# Fitting a nanobody to a DinB-like protein from Solitalea

An isoleucine lay among the asparagines and glutamates of a helical surface, a greasy spot in a largely polar site. It belonged to the target, a DinB-like domain-containing protein from Solitalea.

Target sequence: MSQKQQLIKELDAAIKGEPWHGPSLKQILKDISPIDAIKRPIANAHSIAELVLHILAWTEEVSERLEGKSPSDPNRGDWPVLDNTNAENWSRILSELMNAHQILINNIIDFPDGDFDKVVGNDRDAPLGTGISFAEMLHGLAQHHAYHAGQISLLSKFNQ

Starting nanobody: EVQLVESGGGLVQPGGSLRLSCAASGVTFDTYLMGWFRQAPGKGREFVATHSTRTSYTRTNYADSVKGRFTISRDNAGNSVYLQMNSLRAEDTAVYYCLFRVLLIKSLEEKNSYWGQGTQVTVSS

The predicted pose of the binder on its target:
Amino acid sequence: MSQKQQLIKELDAAIKGEPWHGPSLKQILKDISPIDAIKRPIANAHSIAELVLHILAWTEEVSERLEGKSPSDPNRGDWPVLDNTNAENWSRILSELMNAHQILINNIIDFPDGDFDKVVGNDRDAPLGTGISFAEMLHGLAQHHAYHAGQISLLSKFNQ
Amino acid sequence: EVQLVESGGGLVQPGGSLRLSCAASGVTFDTYLMGWFRQAPGKGREFVATHSTRTSYTRTNYADSVKGRFTISRDNAGNSVYLQMNSLRAEDTAVYYCLFRVLLIKSLEEKNSYWGQGTQVTVSS
């Protein structure tokens, strides 16, 4: 399996497939209502909606870096907020996450094979994920998905 | 079959301007990325500018070397992309290629990018 195919497999599994470690993000999110998504049951921690928007924002940023963007905070901001809680807005955010994921996969498919080992940005900046290779950044995004999916799964227990 | 045709290249003096155009034919799909890349003699193809479409926003991106001098745009019908190049410098001399990238949902092996044939830009006094 090529480096490209392995990256695609890891990212797709984390978002909508069957990752080895547990349910995908899509599976975790399917039963979460708009009202429950905005709750902050743990003081000074993010809601499920904020975590989903954070995942979406960084999926878009990483995808745009494959398109040639200079690294920066995502266009949506690092921690976007959901403007209101109706079912349509929550459904729209979930659809945007899946669309952003699909665009990322399409960008990886067309990314030159020789460029995965090239360095992202100039200097290491852990919050921005620079100073590492494109391959390392993309593996890191899969880990980021799993990291925040675990937080979302735990938070969803307050609604059961 | 999808075909992309660039135009607008030519010879220009330093400090001059050119406007590149790229028109797509045979396109029946959602194009989420349009862009311009360039290749100078003996060098690899390098990023110049992109116009990215997402569900809730659009974004333009520029290589650092062209920021403030080049502007990417597209027509409202969506089948043409343009590059306005101002304050041209000798280092901008290259063959410029347009890129359209389309959203494919299922295939991990289908080509989803289309490239033009290239148009020469020469900046020389």

All structures and binding changes here were predicted by computer, not measured. Numbering runs sequentially along each chain, without an antibody scheme.

That isoleucine, target I103, initially met binder Y32 in CDR1, R54 in CDR2 and L103 in CDR3. CDR2 also faced the target's acidic E60, E64, E67 and E96, while CDR3 followed a target helix from Q102 to D110.

## 1. R101K/S107D

In CDR3, R101 formed a salt bridge with target D110 and a hydrogen bond with target N107, while S107 had no steady partner. The prediction was that R101K/S107D strengthened binding, and it became the working design. K101 kept the salt bridge and D107 found no lasting contact, so the contacts did not explain the gain.

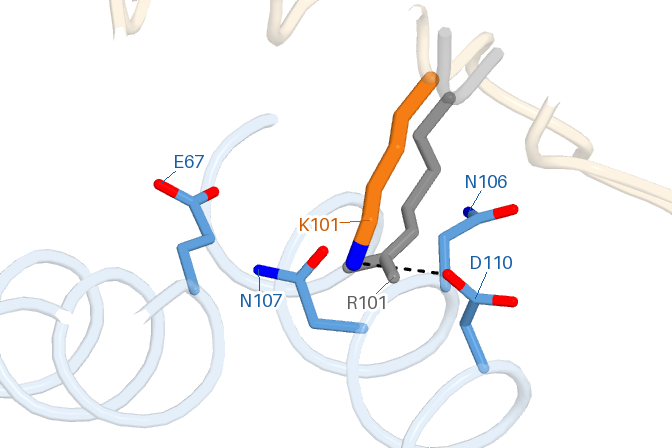
R101K near target E67, N106, N107 and D110, with the old side chain gray, the new one orange and target residues blue. Here and below, any dashes link polar atoms that lie close in one sampled model; some don't hold up in repeat predictions, and the text doesn't count them.

## 2. L33H

L33 in CDR1 rested against target E67. Histidine here was predicted to disfavor binding strongly. H33 hydrogen-bonded to E67, but binder L104 lost its backbone bonds to target Q102 and N106. Accommodating the ring may have shifted the binder at CDR3's expense.

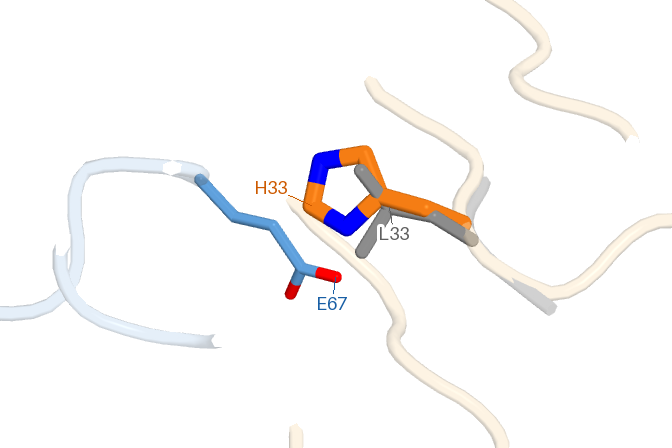
L33H beside target E67.

## 3. Y32N/S52Y

Binder Y32 lay against target I103, N106 and N107, hydrogen-bonding to the last, and S52 in CDR2 bonded to target E67. The modelled complex bearing Y32N/S52Y was far looser than with the working design. No reliable pose emerged. Either losing a ring at 32 or crowding one in at 52 could have been responsible.

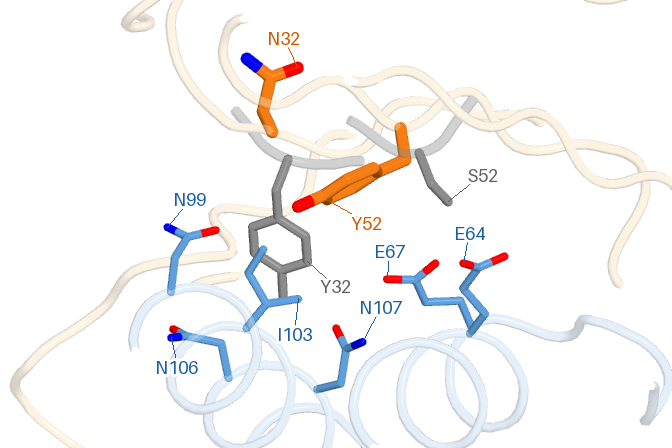
Y32N/S52Y laid onto the earlier pose, with target E64, E67, N99, I103, N106 and N107.

## 4. R54K/N112F

Binder R54 paired with target E67 and touched I103, while N112 in CDR3 hydrogen-bonded to target N106, including its backbone. In the model, R54K/N112F looked like a much worse binder, and its placement was uncertain. Lysine lacks arginine's broad bonding group and phenylalanine lacks asparagine's amide, so either swap might have hurt.

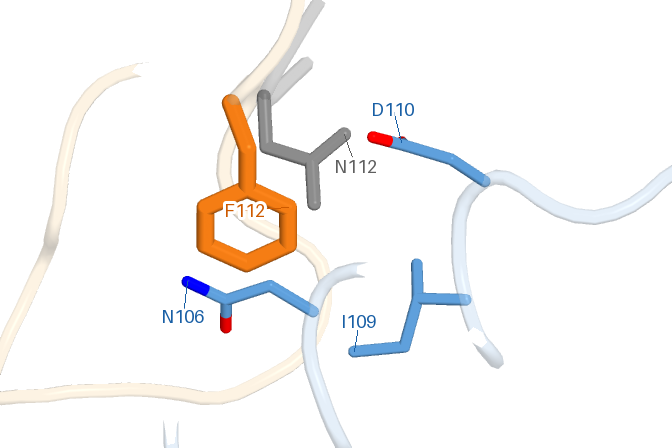
N112F near target N106, I109 and D110.

## 5. L104Q

L104 in CDR3 used its backbone to bond with target Q102 and N106. The expectation from modelling was that L104Q left binding about unchanged, and it was not kept. Q104 only grazed those residues, suggesting that neither leucine nor close contact here was essential.

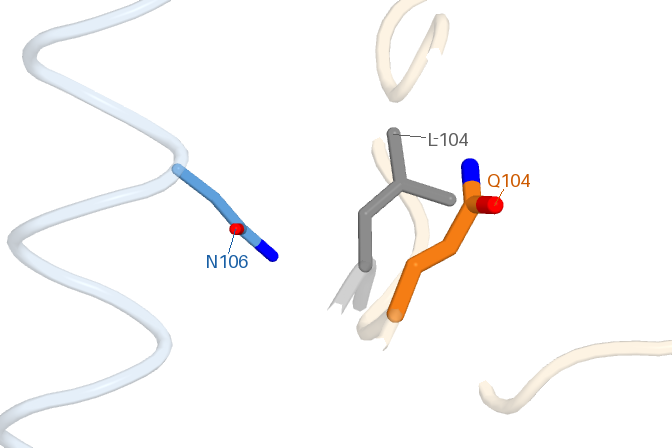
L104Q beside target N106.

## 6. T55K/Y57K

In CDR2, T55 touched target E96, while Y57 hydrogen-bonded to target E60 and E64 and leaned on N75 and R76. The paired lysines were computed to weigh heavily against binding, and gave no dependable pose. An acidic neighborhood did not guarantee a welcome for positive charge, perhaps because packing was lost or target R76 repelled it.

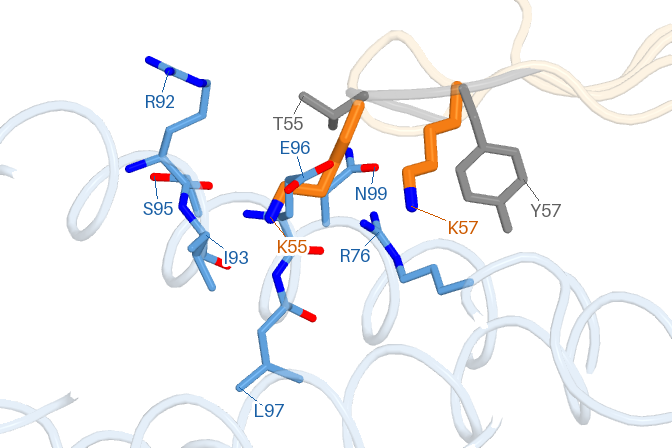
T55K/Y57K laid onto the earlier pose, with target residues including R76, R92, E96 and N99.

## 7. Y32I/S113H

Binder Y32 covered the patch around target I103, and S113 in CDR3 hydrogen-bonded to target D110. The complex with Y32I/S113H was predicted to be much looser, and its geometry was unresolved. Hydrophobicity alone may not have replaced tyrosine, although the bulkier histidine could also have done harm.

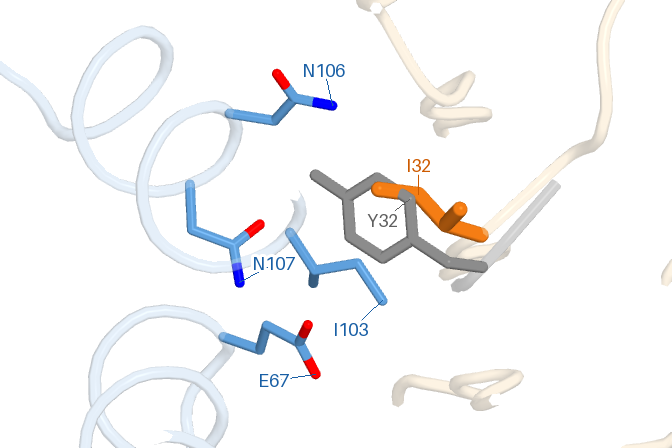
Y32I with target E67, I103, N106 and N107.

## 8. Y32V/K101S

Binder Y32 bonded to target N107, and binder K101 paired with target D110. This mutant looked far weaker than the working design in the prediction, with no convincing placement. Shortening both side chains probably sacrificed ring packing and a salt bridge along the same helix.

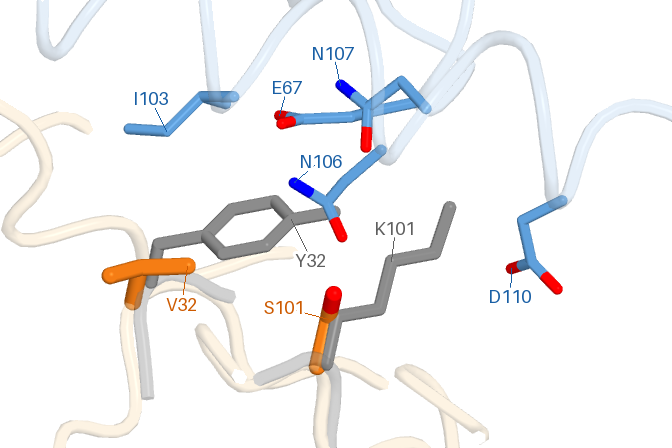
Y32V/K101S laid onto the earlier pose, with target E67, I103, N106, N107 and D110.

## 9. Y32E/I105T

Binder Y32 sat against target I103, N106 and N107, whereas I105 in CDR3 merely brushed target Q102. The forecast was that Y32E/I105T greatly weakened binding. No trustworthy pose was found. Glutamate seemed the likelier culprit, bringing charge to a hydrophobic spot near target E67, but it was not tested alone.

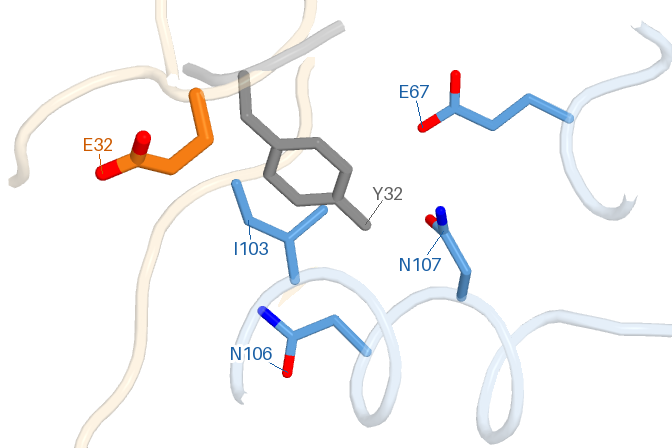
Y32E with target E67, I103, N106 and N107.

## 10. V102I/I105V

In CDR3, V102 scarcely reached target N106, and I105 scarcely reached target Q102. Together these swaps were predicted to favor binding, and both joined the working design. The contacts stayed marginal and offered no explanation; the loop's internal packing may have improved.

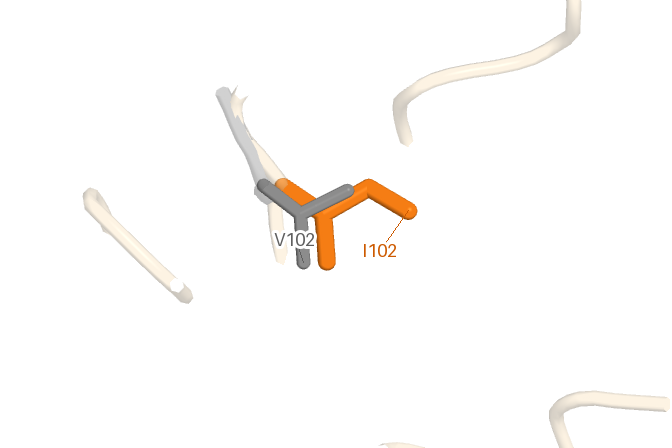
V102I, with no target residue close enough to draw.

## 11. S52R/L104K

Binder S52 hydrogen-bonded to target E67, and the backbone of binder L104 to target N106. The computed complex bearing S52R/L104K was far looser and had no well-defined arrangement. Arginine, like tyrosine earlier, may have been too large for position 52, though neither swap was isolated.

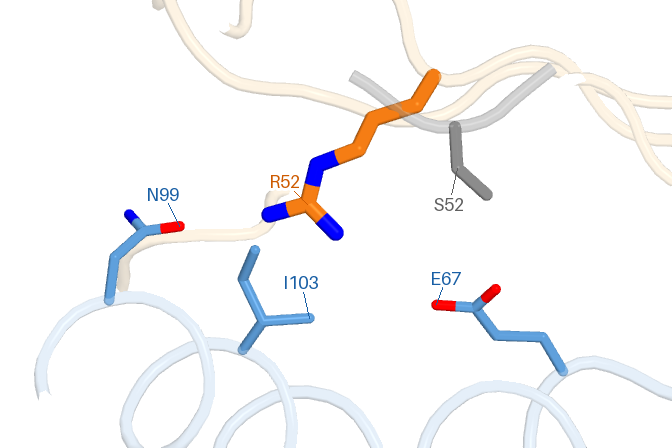
S52R laid onto the earlier pose, with target E67, N99 and I103.

## 12. R59Y/S113D

R59 in CDR2 formed salt bridges with target E60 and E64, touched N75 and lay near the like-charged R76. Binder S113 bonded to target D110. As modelled, R59Y/S113D looked like a worse binder.

Y59 rested on target E64 and N75 without charge pairing, and D113 set a negative charge beside D110. Binder K101 also lost a hydrogen bond it had acquired with target N107. These costs apparently outweighed new contacts elsewhere, such as binder L108 meeting target I8.

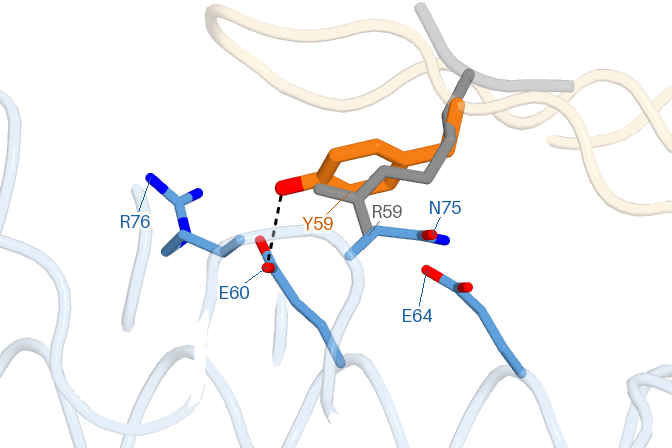
R59Y among target E60, E64, N75 and R76.

## 13. Y57S/L104D

Binder Y57 hydrogen-bonded to target E60, and the L104 backbone to target N106. The model's estimate was that Y57S/L104D sharply weakened binding. S57 had no stable partner, D104 hardly met N106, and binder N112 lost a bond to N106, although binder R54 gained a salt bridge with target E64. Lost bulk at 57 or added charge at 104 could have been to blame.

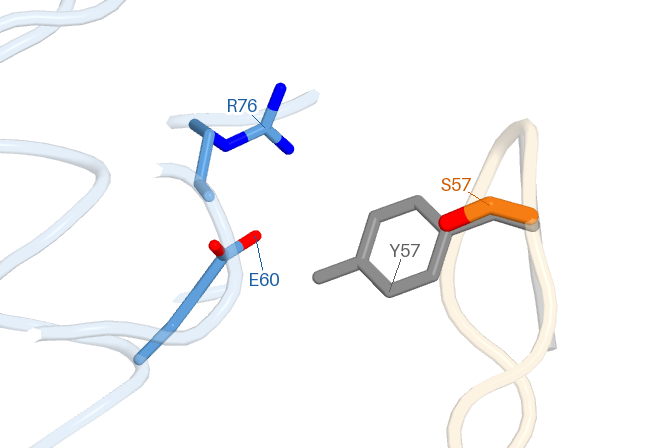
Y57S with target E60 and R76.

## 14. S56N

S56 in CDR2 hydrogen-bonded to target E96. Asparagine at this position was predicted to favor binding and entered the working design. N56 kept the bond and also settled against target R92 and E96, while binder R54 switched its salt bridge from target E67 to E64. The longer side chain probably added packing while preserving the polar match.

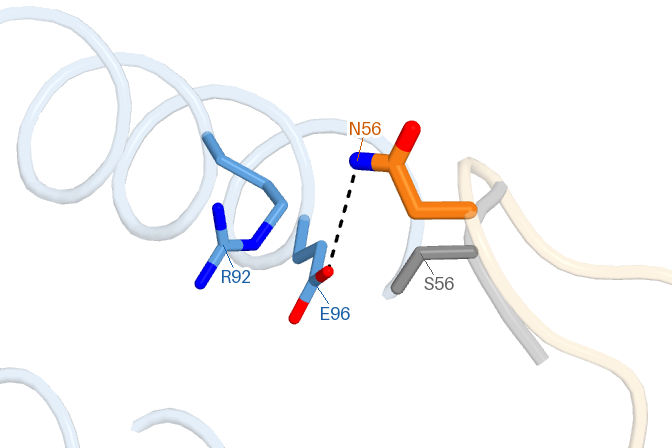
S56N beside target R92 and E96.

## 15. T55V/Y57I

Binder T55 met target N99 through packing and a backbone hydrogen bond; binder Y57 bonded to target E60 and touched E96. The predicted complex with T55V/Y57I was about as tight as before, so the working design stood.

V55 preserved the N99 contacts, which needed no hydroxyl. I57 only skimmed target E60 and R76, while binder R54 regained its bridge to target E67. Tyrosine at 57 thus seemed dispensable in this setting.

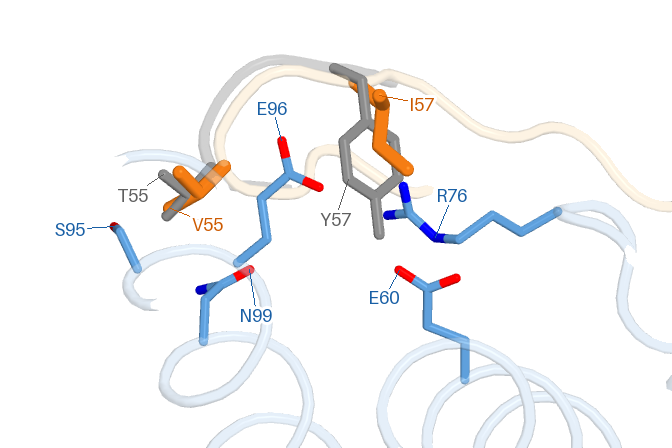
T55V/Y57I with target E60, R76, S95, E96 and N99.

## 16. Y32L/V105T

Binder Y32 still engaged target I103, N106 and N107, and binder V105 lightly touched target Q102. The mutant looked like a far poorer binder in the model. Its pose changed, with L32 against target E96 and T105 just reaching target S95. This suggested that tyrosine had helped position the binder, though V105T may have contributed.

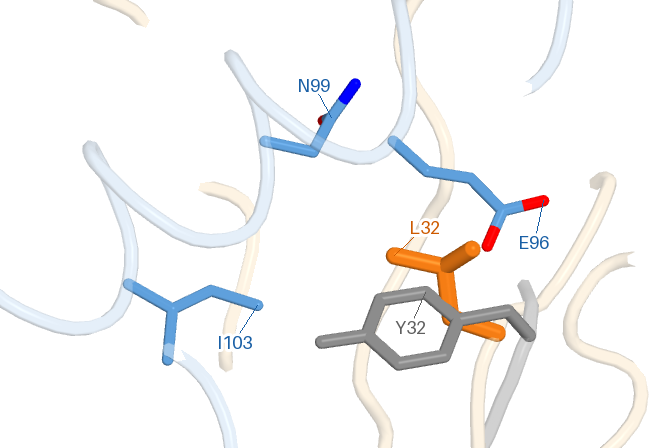
Y32L with target E96, N99 and I103, the old binder laid onto the new pose.

## What this target wanted

The best design carried S56N/R101K/V102I/I105V/S107D. It was predicted to bind far better than the start, through a confidently modelled interface.

Final sequence: EVQLVESGGGLVQPGGSLRLSCAASGVTFDTYLMGWFRQAPGKGREFVATHSTRTNYTRTNYADSVKGRFTISRDNAGNSVYLQMNSLRAEDTAVYYCLFKILLVKDLEEKNSYWGQGTQVTVSS

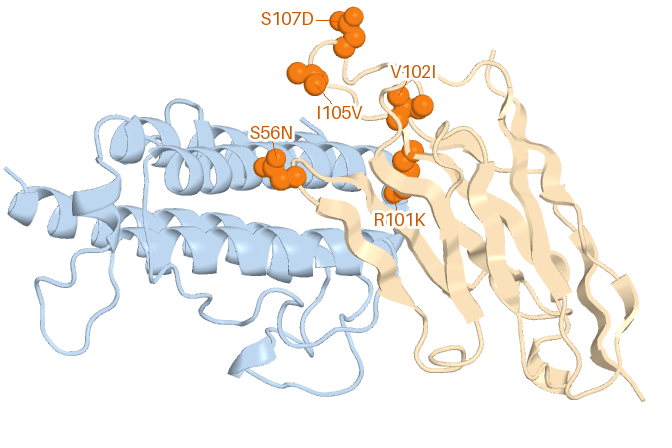
The whole final complex, target pale blue and binder pale orange, with side chains that differ from the start as orange spheres.

Along the target helix bearing I103, the predictions favored tyrosine at binder position 32, with leucines at 33 and 103 packing nearby. Every mutant lacking Y32 fared far worse, though each carried another swap. Favored designs met target D110 with binder K101 and a small, neutral S113, and target N106 with the amide of binder N112.

Across the acidic patch, they retained binder arginines at 54 and 59 and a small serine at 52. Asparagine at 56 was the only gain traced to a single swap, while positions 55, 57 and 104 tolerated some uncharged replacements.

The predictions argued against histidine at binder position 33 and, on evidence from paired swaps, against bulk at 52, lysines at 55 and 57, charge at 104, and an acid facing target D110.